# Mutational analysis of a minibinder against an HMA domain-containing protein

The target was an HMA domain-containing protein from Sphingobacterium.

Target sequence: MIVGLFTFVAPKNTFAQKNQDFEKVNIRVQKMTCDGDMPTIKAELLKKEGIMDVTFTRRQRETSVFTIKYFKGVVSKSSIEKHIENTPGCNDKSQKPYRVVNEKTQK

Starting binder sequence: SVEEFKKELEKIVNKIVKILFRIAQRLILEVEELVKKYGLSDEEYDKLKDLIIEIYQILVNIVYDIYEAIIEEAKKLSN

Backbone model:
């Protein structure tokens, strides 16, 4: 029998769905030994598809918090974290010194 | 064929979406410089960025709606 008069109204443009899942994340990154480290990471992140905006805090005890606005249908948080850790060091491009703080490392 | 037309149009739409993304990304960077120059608060700046992102999402939806309308019309013309 005919169920109620509600028609299901869903987003009609499934091709745009990748660009609807906007998310903001804070990622703590260690080994910020000079002022050039944070801008280096920001510049590399902005080259990655799906990352719209990157800001960072002043470093404190070699740590900075990066706030990243991205579309999770295009790029994942884990991929962002890996890209940070694969960023060549500001002082020594042969090294990949940066480390994302993993909260799972509690004792 | 309509299917070939659809695939080529989809490639064009994807290029347009990438261009819109780069424009939004660039605009956010330019607004950052203006905020620094005129001393707007971090909260006001963050709201402006979110507005730019929202407008980008709207534009993307419009582009895909146009794509679907063109495909629907192409199907009618191929009958």
């Amino acid at each position: 029998m005919i169920v109620g008069l509600f028609t299901f109204v869903a987003p009609k443009n499934t091709f745009a769905q990748k660009n609807q899942d906007f998310e903001k994340v804070n990622i703590r990154v260690q080994k910020m030994t000079c002022d050039g480290d944070m801008p280096t990471i920001k510049a590399e992140l902005l080259k990655k598809e799906g990352i719209m905006d990157v800001t960072f805090t002043r470093r404190q005890r070699e740590t900075s918090v990066f706030t990243i606005k991205y579309f999770k249908g295009v790029v994942s948080k884990s991929s962002i974290e890996k890209h940070i850790e694969n960023t060549p060091g500001c002082n020594d491009k042969s090294q990949k010194p940066y480390r994302v703080v993993n909260e799972k490392t509690q004792k | 064929s309509v299917e070939e037309f659809k695939k080529e149009l989809e490639k064009i739409v994807n290029k347009i979406v990438k261009i819109l993304f780069r424009i939004a990304q660039r605009l956010i960077l330019e607004v950052e410089e203006l905020v620094k120059k005129y001393g707007l608060s971090d909260e006001e700046y963050d709201k402006l960025k979110d507005l730019i992102i929202e407008i980008y999402q709207i534009l993307v939806n419009i582009v895909y709606d146009i794509y679907e309308a063109i495909i629907e019309e192409a199907k009618k013309l191929s009958n």

Nothing was measured in the laboratory: every structure and every effect described here was a computational prediction.

## 1. Y56N + Y67D

The first step, Y56N + Y67D, greatly decreased predicted affinity, so the starting design remained the parent sequence. In binder helix 2, Y56 had rested against target N19, M52 and F71 and hydrogen-bonded to N19, while Y67 had contacted target F15. The variant could not be placed reliably, perhaps because two small polar residues could not cover the same hydrophobic surface.

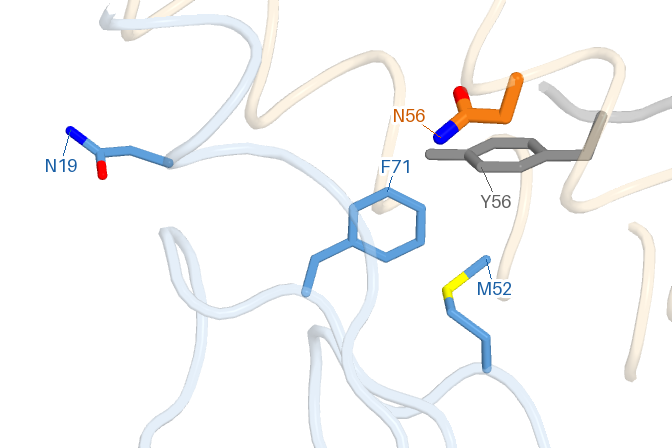
Y56N near target N19, M52 and F71, with the old side chain in gray, the new one in orange and target residues in blue. The close-ups each come from a single predicted structure, whose polar contacts are dashed; the text goes by what most predictions agree on, which may be fewer bonds.

## 2. Q25K + K49E

Q25K + K49E was predicted to be deleterious and was discarded. In helix 1, K25 preserved the glutamine's hydrogen bonds to the backbone of target L46 and I51. In helix 2, the charge reversal exchanged a salt bridge to target D53 for one to target K69, which lost its bridge to binder D50. With both charges nearby on the target, E49 may simply have traded one repulsion for another.

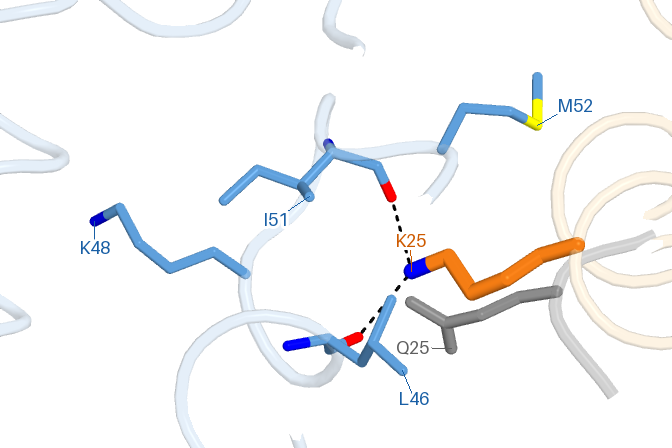
Q25K beside target L46, K48, I51 and M52.

## 3. E32W + E68Q

With E32W + E68Q, predicted affinity fell sharply, and the parent sequence was retained. Binder E32, in helix 1, had formed a salt bridge with target K42, which tryptophan cannot do. E68, in helix 2, had only grazed target K12 and N13. No dependable model of the complex emerged, leaving each mutation's share unresolved.

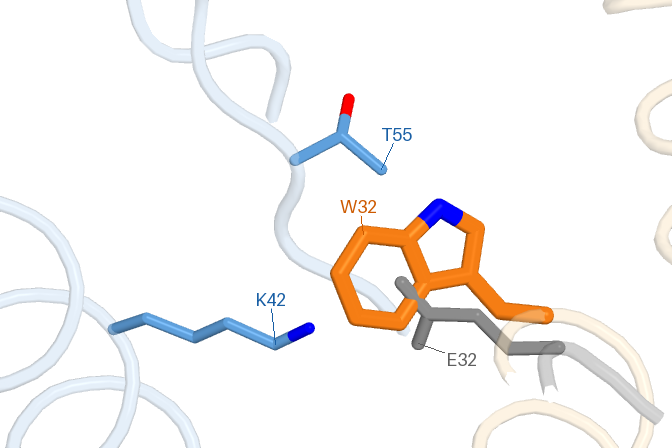
E32W laid onto the parent's pose, near target K42 and T55.

## 4. V17T + F21N

V17T + F21N, both in helix 1, was predicted to be strongly deleterious and was rejected. Binder F21 had lain across target G50, I51, M52 and F71, whereas V17 had scarcely reached target N19. The variant's placement was uncertain, but replacing an aromatic ring with a small amide at this nonpolar patch was the likelier cause.

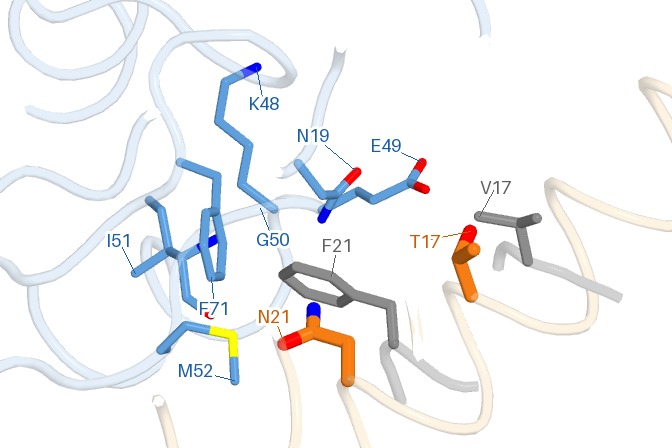
F21N and V17T with target residues including N19, G50, I51, M52 and F71.

## 5. Q25I + I53T

Q25I + I53T caused a large decrease in predicted affinity and was not kept. Isoleucine's side chain could not reproduce the hydrogen bonds from binder Q25 to the target backbone. In helix 2, threonine offered less nonpolar surface where I53 had met target F22, M52 and K69. Either loss could have mattered, and the variant had no trustworthy pose.

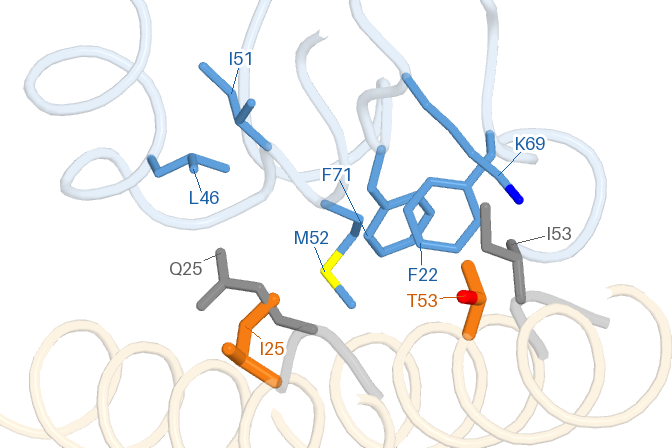
I53T and Q25I among target F22, L46, I51, M52, K69 and F71.

## 6. E32W + Y64G

E32W + Y64G lowered predicted affinity and was set aside. W32 found no lasting partner in place of target K42. In helix 2, Y64 had leaned on target F15 and A16, but glycine only brushed N13 and F15. Binder D46 also lost its salt bridge to target K69. The decrease was milder than in step 3, suggesting that E32W alone did not account for that result.

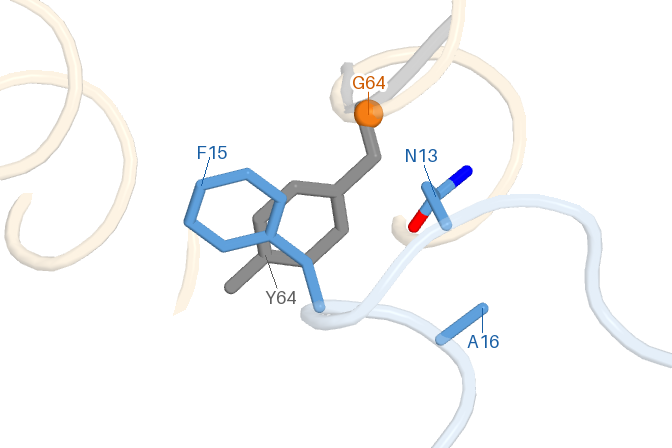
Y64G next to target N13, F15 and A16.

## 7. L29Q + Y56F

For L29Q + Y56F, the predicted effect was strongly deleterious, and the parent sequence stood. Binder L29, in helix 1, had made only marginal contact with target K42 and L46. The binder shifted, and neither new residue engaged the target consistently. Although F56 kept the aromatic ring, it left target N19, M52 and F71, while binder I28 parted from target M52. This weaker packing plausibly contributed.

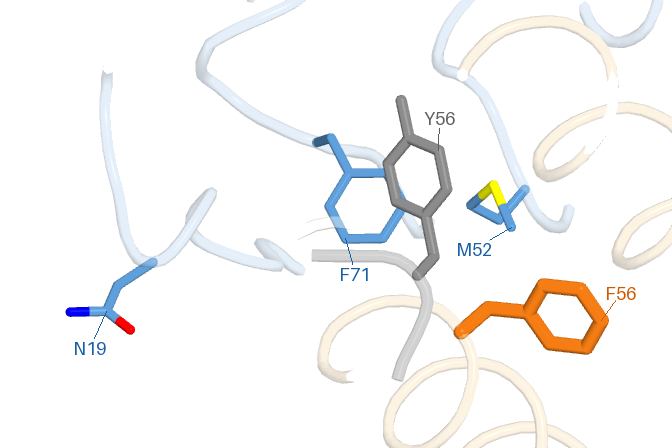
Y56F with target N19, M52 and F71.

## 8. L29N + D46E

L29N + D46E was predicted to be neutral and was not adopted. In helix 2, the longer glutamate preserved both the negative charge and the salt bridge to target K69. N29 made no persistent contact. Tolerance of an amide here hinted that Y56F had been the costlier mutation in step 7.

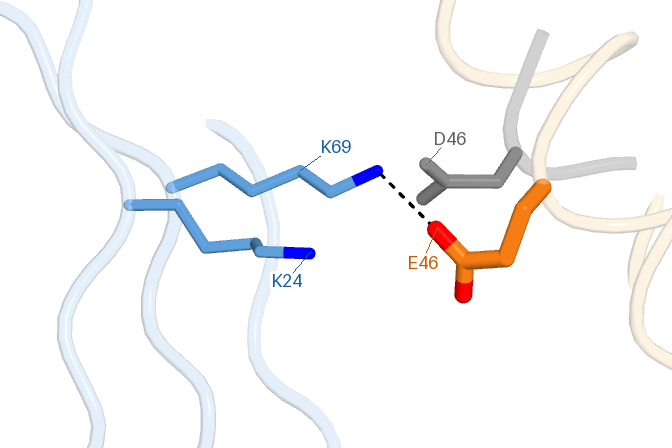
D46E near target K24 and K69.

## 9. Q25R + Y64F

Q25R + Y64F increased predicted affinity, and the variant became the parent sequence. R25 kept the hydrogen bonds to the backbone of target L46 and I51, added one to that of K48, and lay against L46 and M52. Arginine's multiple donors and long aliphatic stem probably suited this mixture of carbonyls and nonpolar side chains.

The binder also moved. F64 contacted target A16, Q17 and K18, binder N14 bonded to the backbone of target F15, and binder F21 exchanged target F71 for F22. Binder Y56 switched its hydrogen bond from target N19 to Q20. Neither mutation could be credited alone.

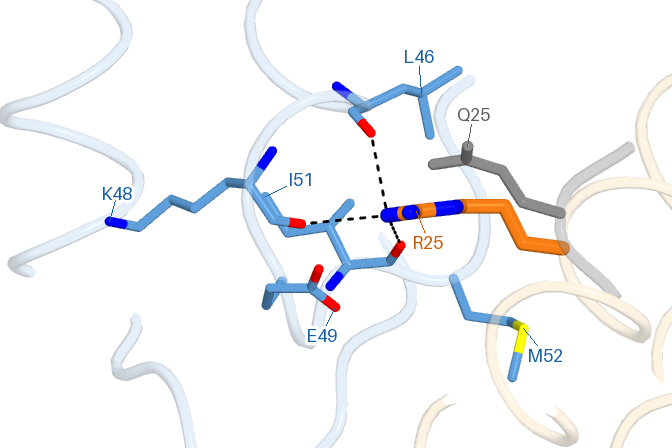
Q25R alongside target L46, K48, E49, I51 and M52.

## 10. V17Y + E68D

After V17Y + E68D, predicted affinity dropped far below that of the new parent, and both mutations were discarded. Binder V17 had contacted target F15; the larger tyrosine instead met A16 and Q20, hydrogen-bonding to the latter. Binder Y56 lost its packing with target Q20, and binder F21 with target F22, suggesting that the added bulk displaced existing interactions. D68 gave up only a faint contact with target K18.

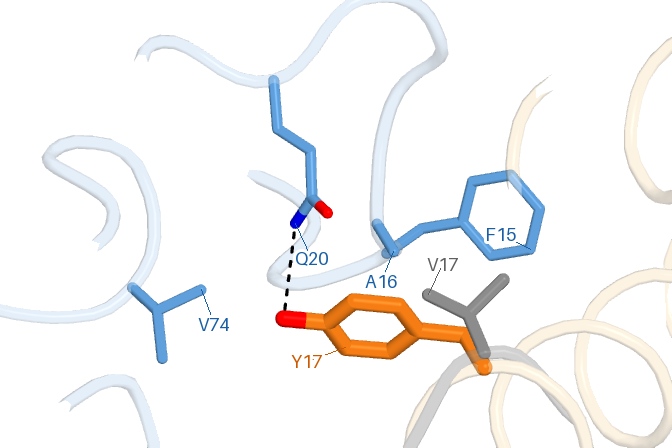
V17Y among target F15, A16, Q20 and V74.

## 11. L29R + I53W

L29R + I53W was predicted to be highly deleterious and was rejected. R29 lost the contact that leucine had by then formed with target L46. W53 touched target M52 and F71 instead of F22 and M52, and in the altered pose binder F21 and A24 both left target M52. Tryptophan may have been too large for this site.

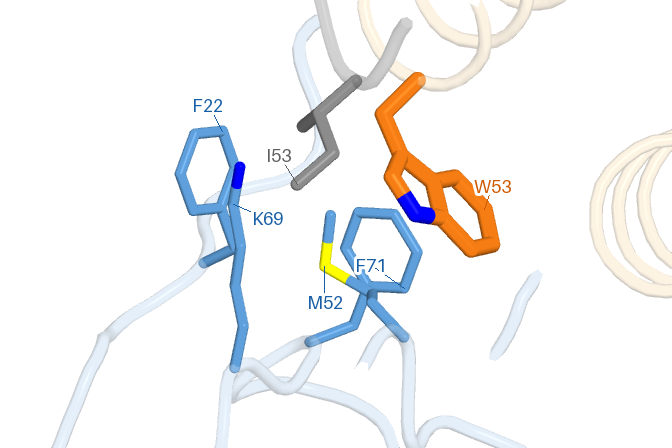
I53W with target F22, M52, K69 and F71.

## 12. F21S + E32N

F21S + E32N steeply reduced predicted affinity and was not retained. Serine removed the ring that had contacted target F15, F22, G50, I51 and M52, while asparagine removed the charge paired with target K42. As in step 4, a small polar residue at position 21 coincided with an unreliable complex, consistent with a need for hydrophobic coverage.

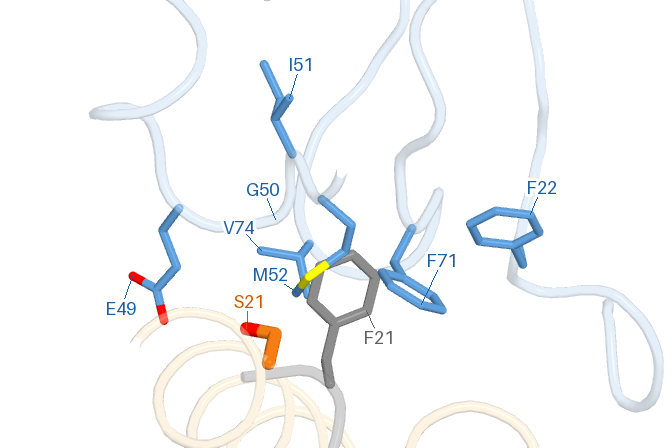
F21S near target residues including F22, G50, I51, M52 and F71.

## 13. F21W + K49Y

With F21W + K49Y, predicted affinity decreased greatly, leaving the parent sequence unchanged. Tryptophan kept binder position 21 aromatic but enlarged it, and tyrosine could not maintain the salt bridge from K49 to target D53. Crowding at either site was possible, but the pose was too uncertain to show it.

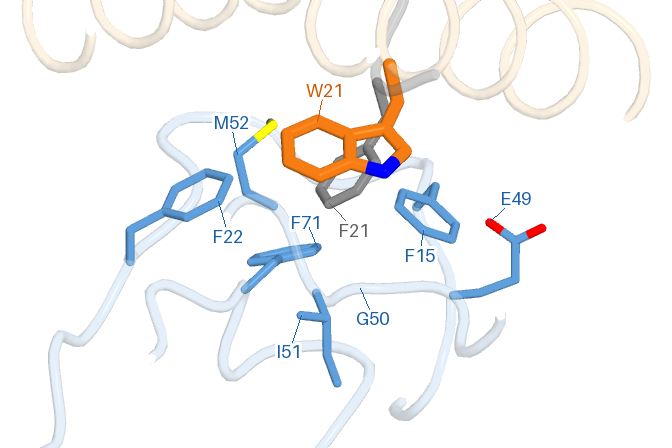
F21W laid onto the parent's pose, with target residues including F15, F22, I51, M52 and F71.

## 14. K49M + D65S

K49M + D65S, both in helix 2, had a strongly deleterious predicted effect and was dropped. Two salt bridges disappeared, from binder K49 to target D53 and from binder D65 to target K18. In the shifted complex, M49 only skimmed target D53 and K69, and S65 had no regular partner. Methionine probably offered little to these charged neighbours, although D65S could also have been responsible.

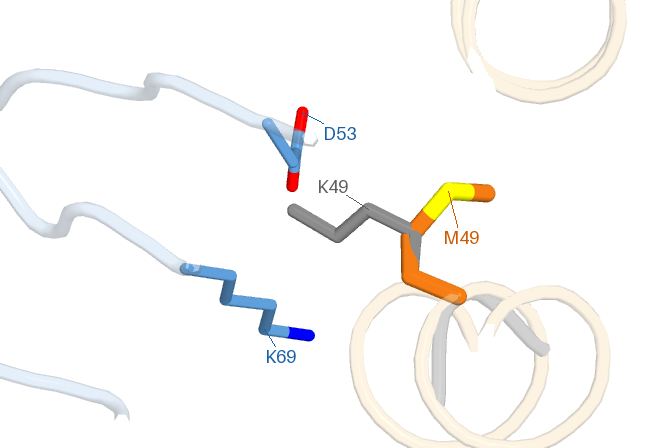
K49M near target D53 and K69, with the old binder laid onto the new pose.

## 15. K18N + K49S

K18N + K49S was predicted to be beneficial and was carried into the parent sequence. Binder K49 had paired with target D53 while sitting near the like-charged target K69. S49 hydrogen-bonded to both, suggesting that a small neutral hydroxyl, able to donate and accept, suited the pair better.

As the binder repositioned, its Y45 engaged target D53 and its F21 returned from target F22 to F71. In helix 1, N18 lost the lysine's contact with target F15. The contributions of the two mutations were not separated.

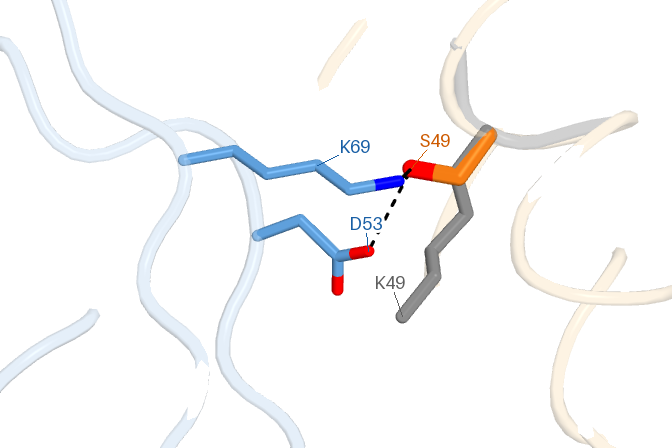
K49S beside target D53 and K69, with the old binder superposed on the new pose.

## 16. N14Q + E68D

N14Q + E68D left predicted affinity essentially unchanged and was not adopted. In helix 1, Q14 reached target F15, which the shorter asparagine no longer did, but without evident benefit. Binder position 68 stayed disengaged with either acid, pointing to V17Y as the more likely cause of the decrease in step 10.

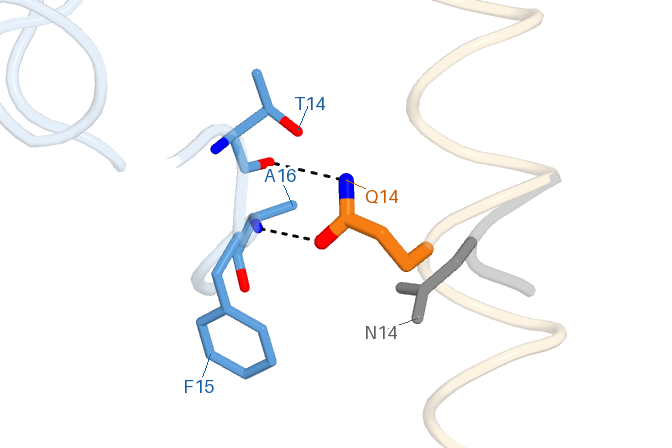
N14Q next to target T14, F15 and A16.

## 17. E8D + N14Q

The prediction for E8D + N14Q was neutral, so the parent sequence was kept. Position 8, in binder helix 1, had no sustained contact before or after, and Q14 lightly touched target N13 and T14. A change of pose brought binder V17 to target A16 and binder N61 to target K18 and N19. Extra contacts along this target loop appeared to add little.

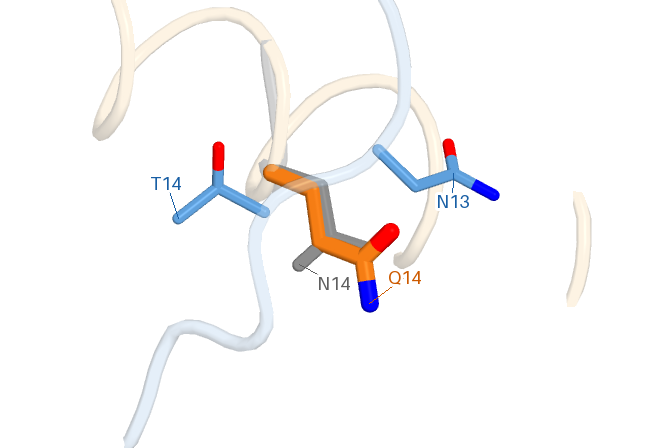
N14Q near target N13 and T14, with the old binder laid onto the new pose.

## 18. F21I + Q57K

F21I + Q57K produced a large fall in predicted affinity and was discarded. Although hydrophobic, I21 only grazed target N19 and M52, and binder A24 lost target M52. In helix 2, K57 preserved the glutamine's contact with target F71 and added contacts with Q20. The likelier explanation was that a branched side chain could not replace the broad, flat ring of F21.

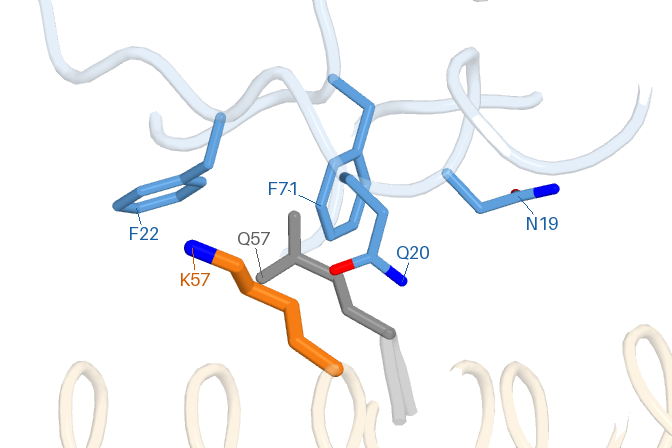
Q57K among target N19, Q20, F22 and F71.

## 19. A24N + S49G

A24N + S49G was predicted to be severely deleterious and was not kept. Glycine lost the serine's hydrogen bonds to target D53 and K69 and may also have destabilized helix 2. In helix 1, N24 still contacted target M52, but placed a polar amide against a nonpolar side chain. Both mutations could have contributed.

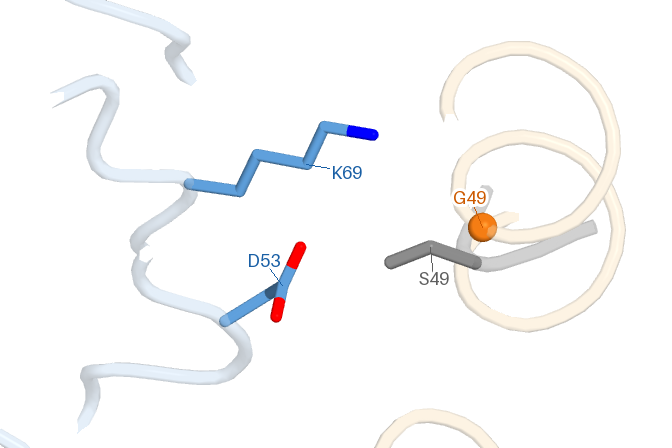
S49G with target D53 and K69.

## The final design and the target's preferences

The best design came from step 15 and carried K18N + Q25R + K49S + Y64F. Its predicted affinity was far above that of the starting design, and its interface was modelled with confidence.

Final binder sequence: SVEEFKKELEKIVNKIVNILFRIARRLILEVEELVKKYGLSDEEYDKLSDLIIEIYQILVNIVFDIYEAIIEEAKKLSN

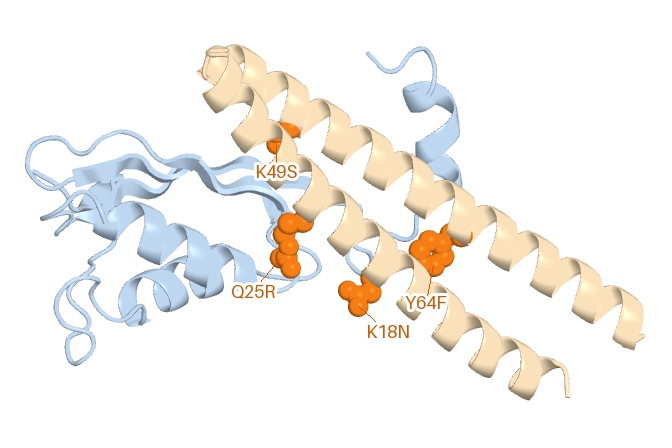
The final complex, with the target in pale blue, the binder in pale orange and the side chains that differ from the start as orange spheres.

The predictions favored a hydrophobic centre around target M52 and F71, covered by binder F21, A24, I28, I53 and Y56. Phenylalanine appeared best at position 21, isoleucine at 53 and tyrosine at 56. Around this centre, they favored arginine at 25 to bond with the target backbone, and a small hydroxyl at 49 to link target D53 and K69. Acidic residues complemented the target's lysines, with binder E32 facing K42, and binder D46 and D50 facing K24 and K69.

Because mutations were made in pairs, preferences at single positions remained inferences. Within that limit, the predictions argued against small polar residues or tryptophan in the hydrophobic centre, added bulk at 17, loss of the acid at 32, and glycine or a large or charged residue at 49.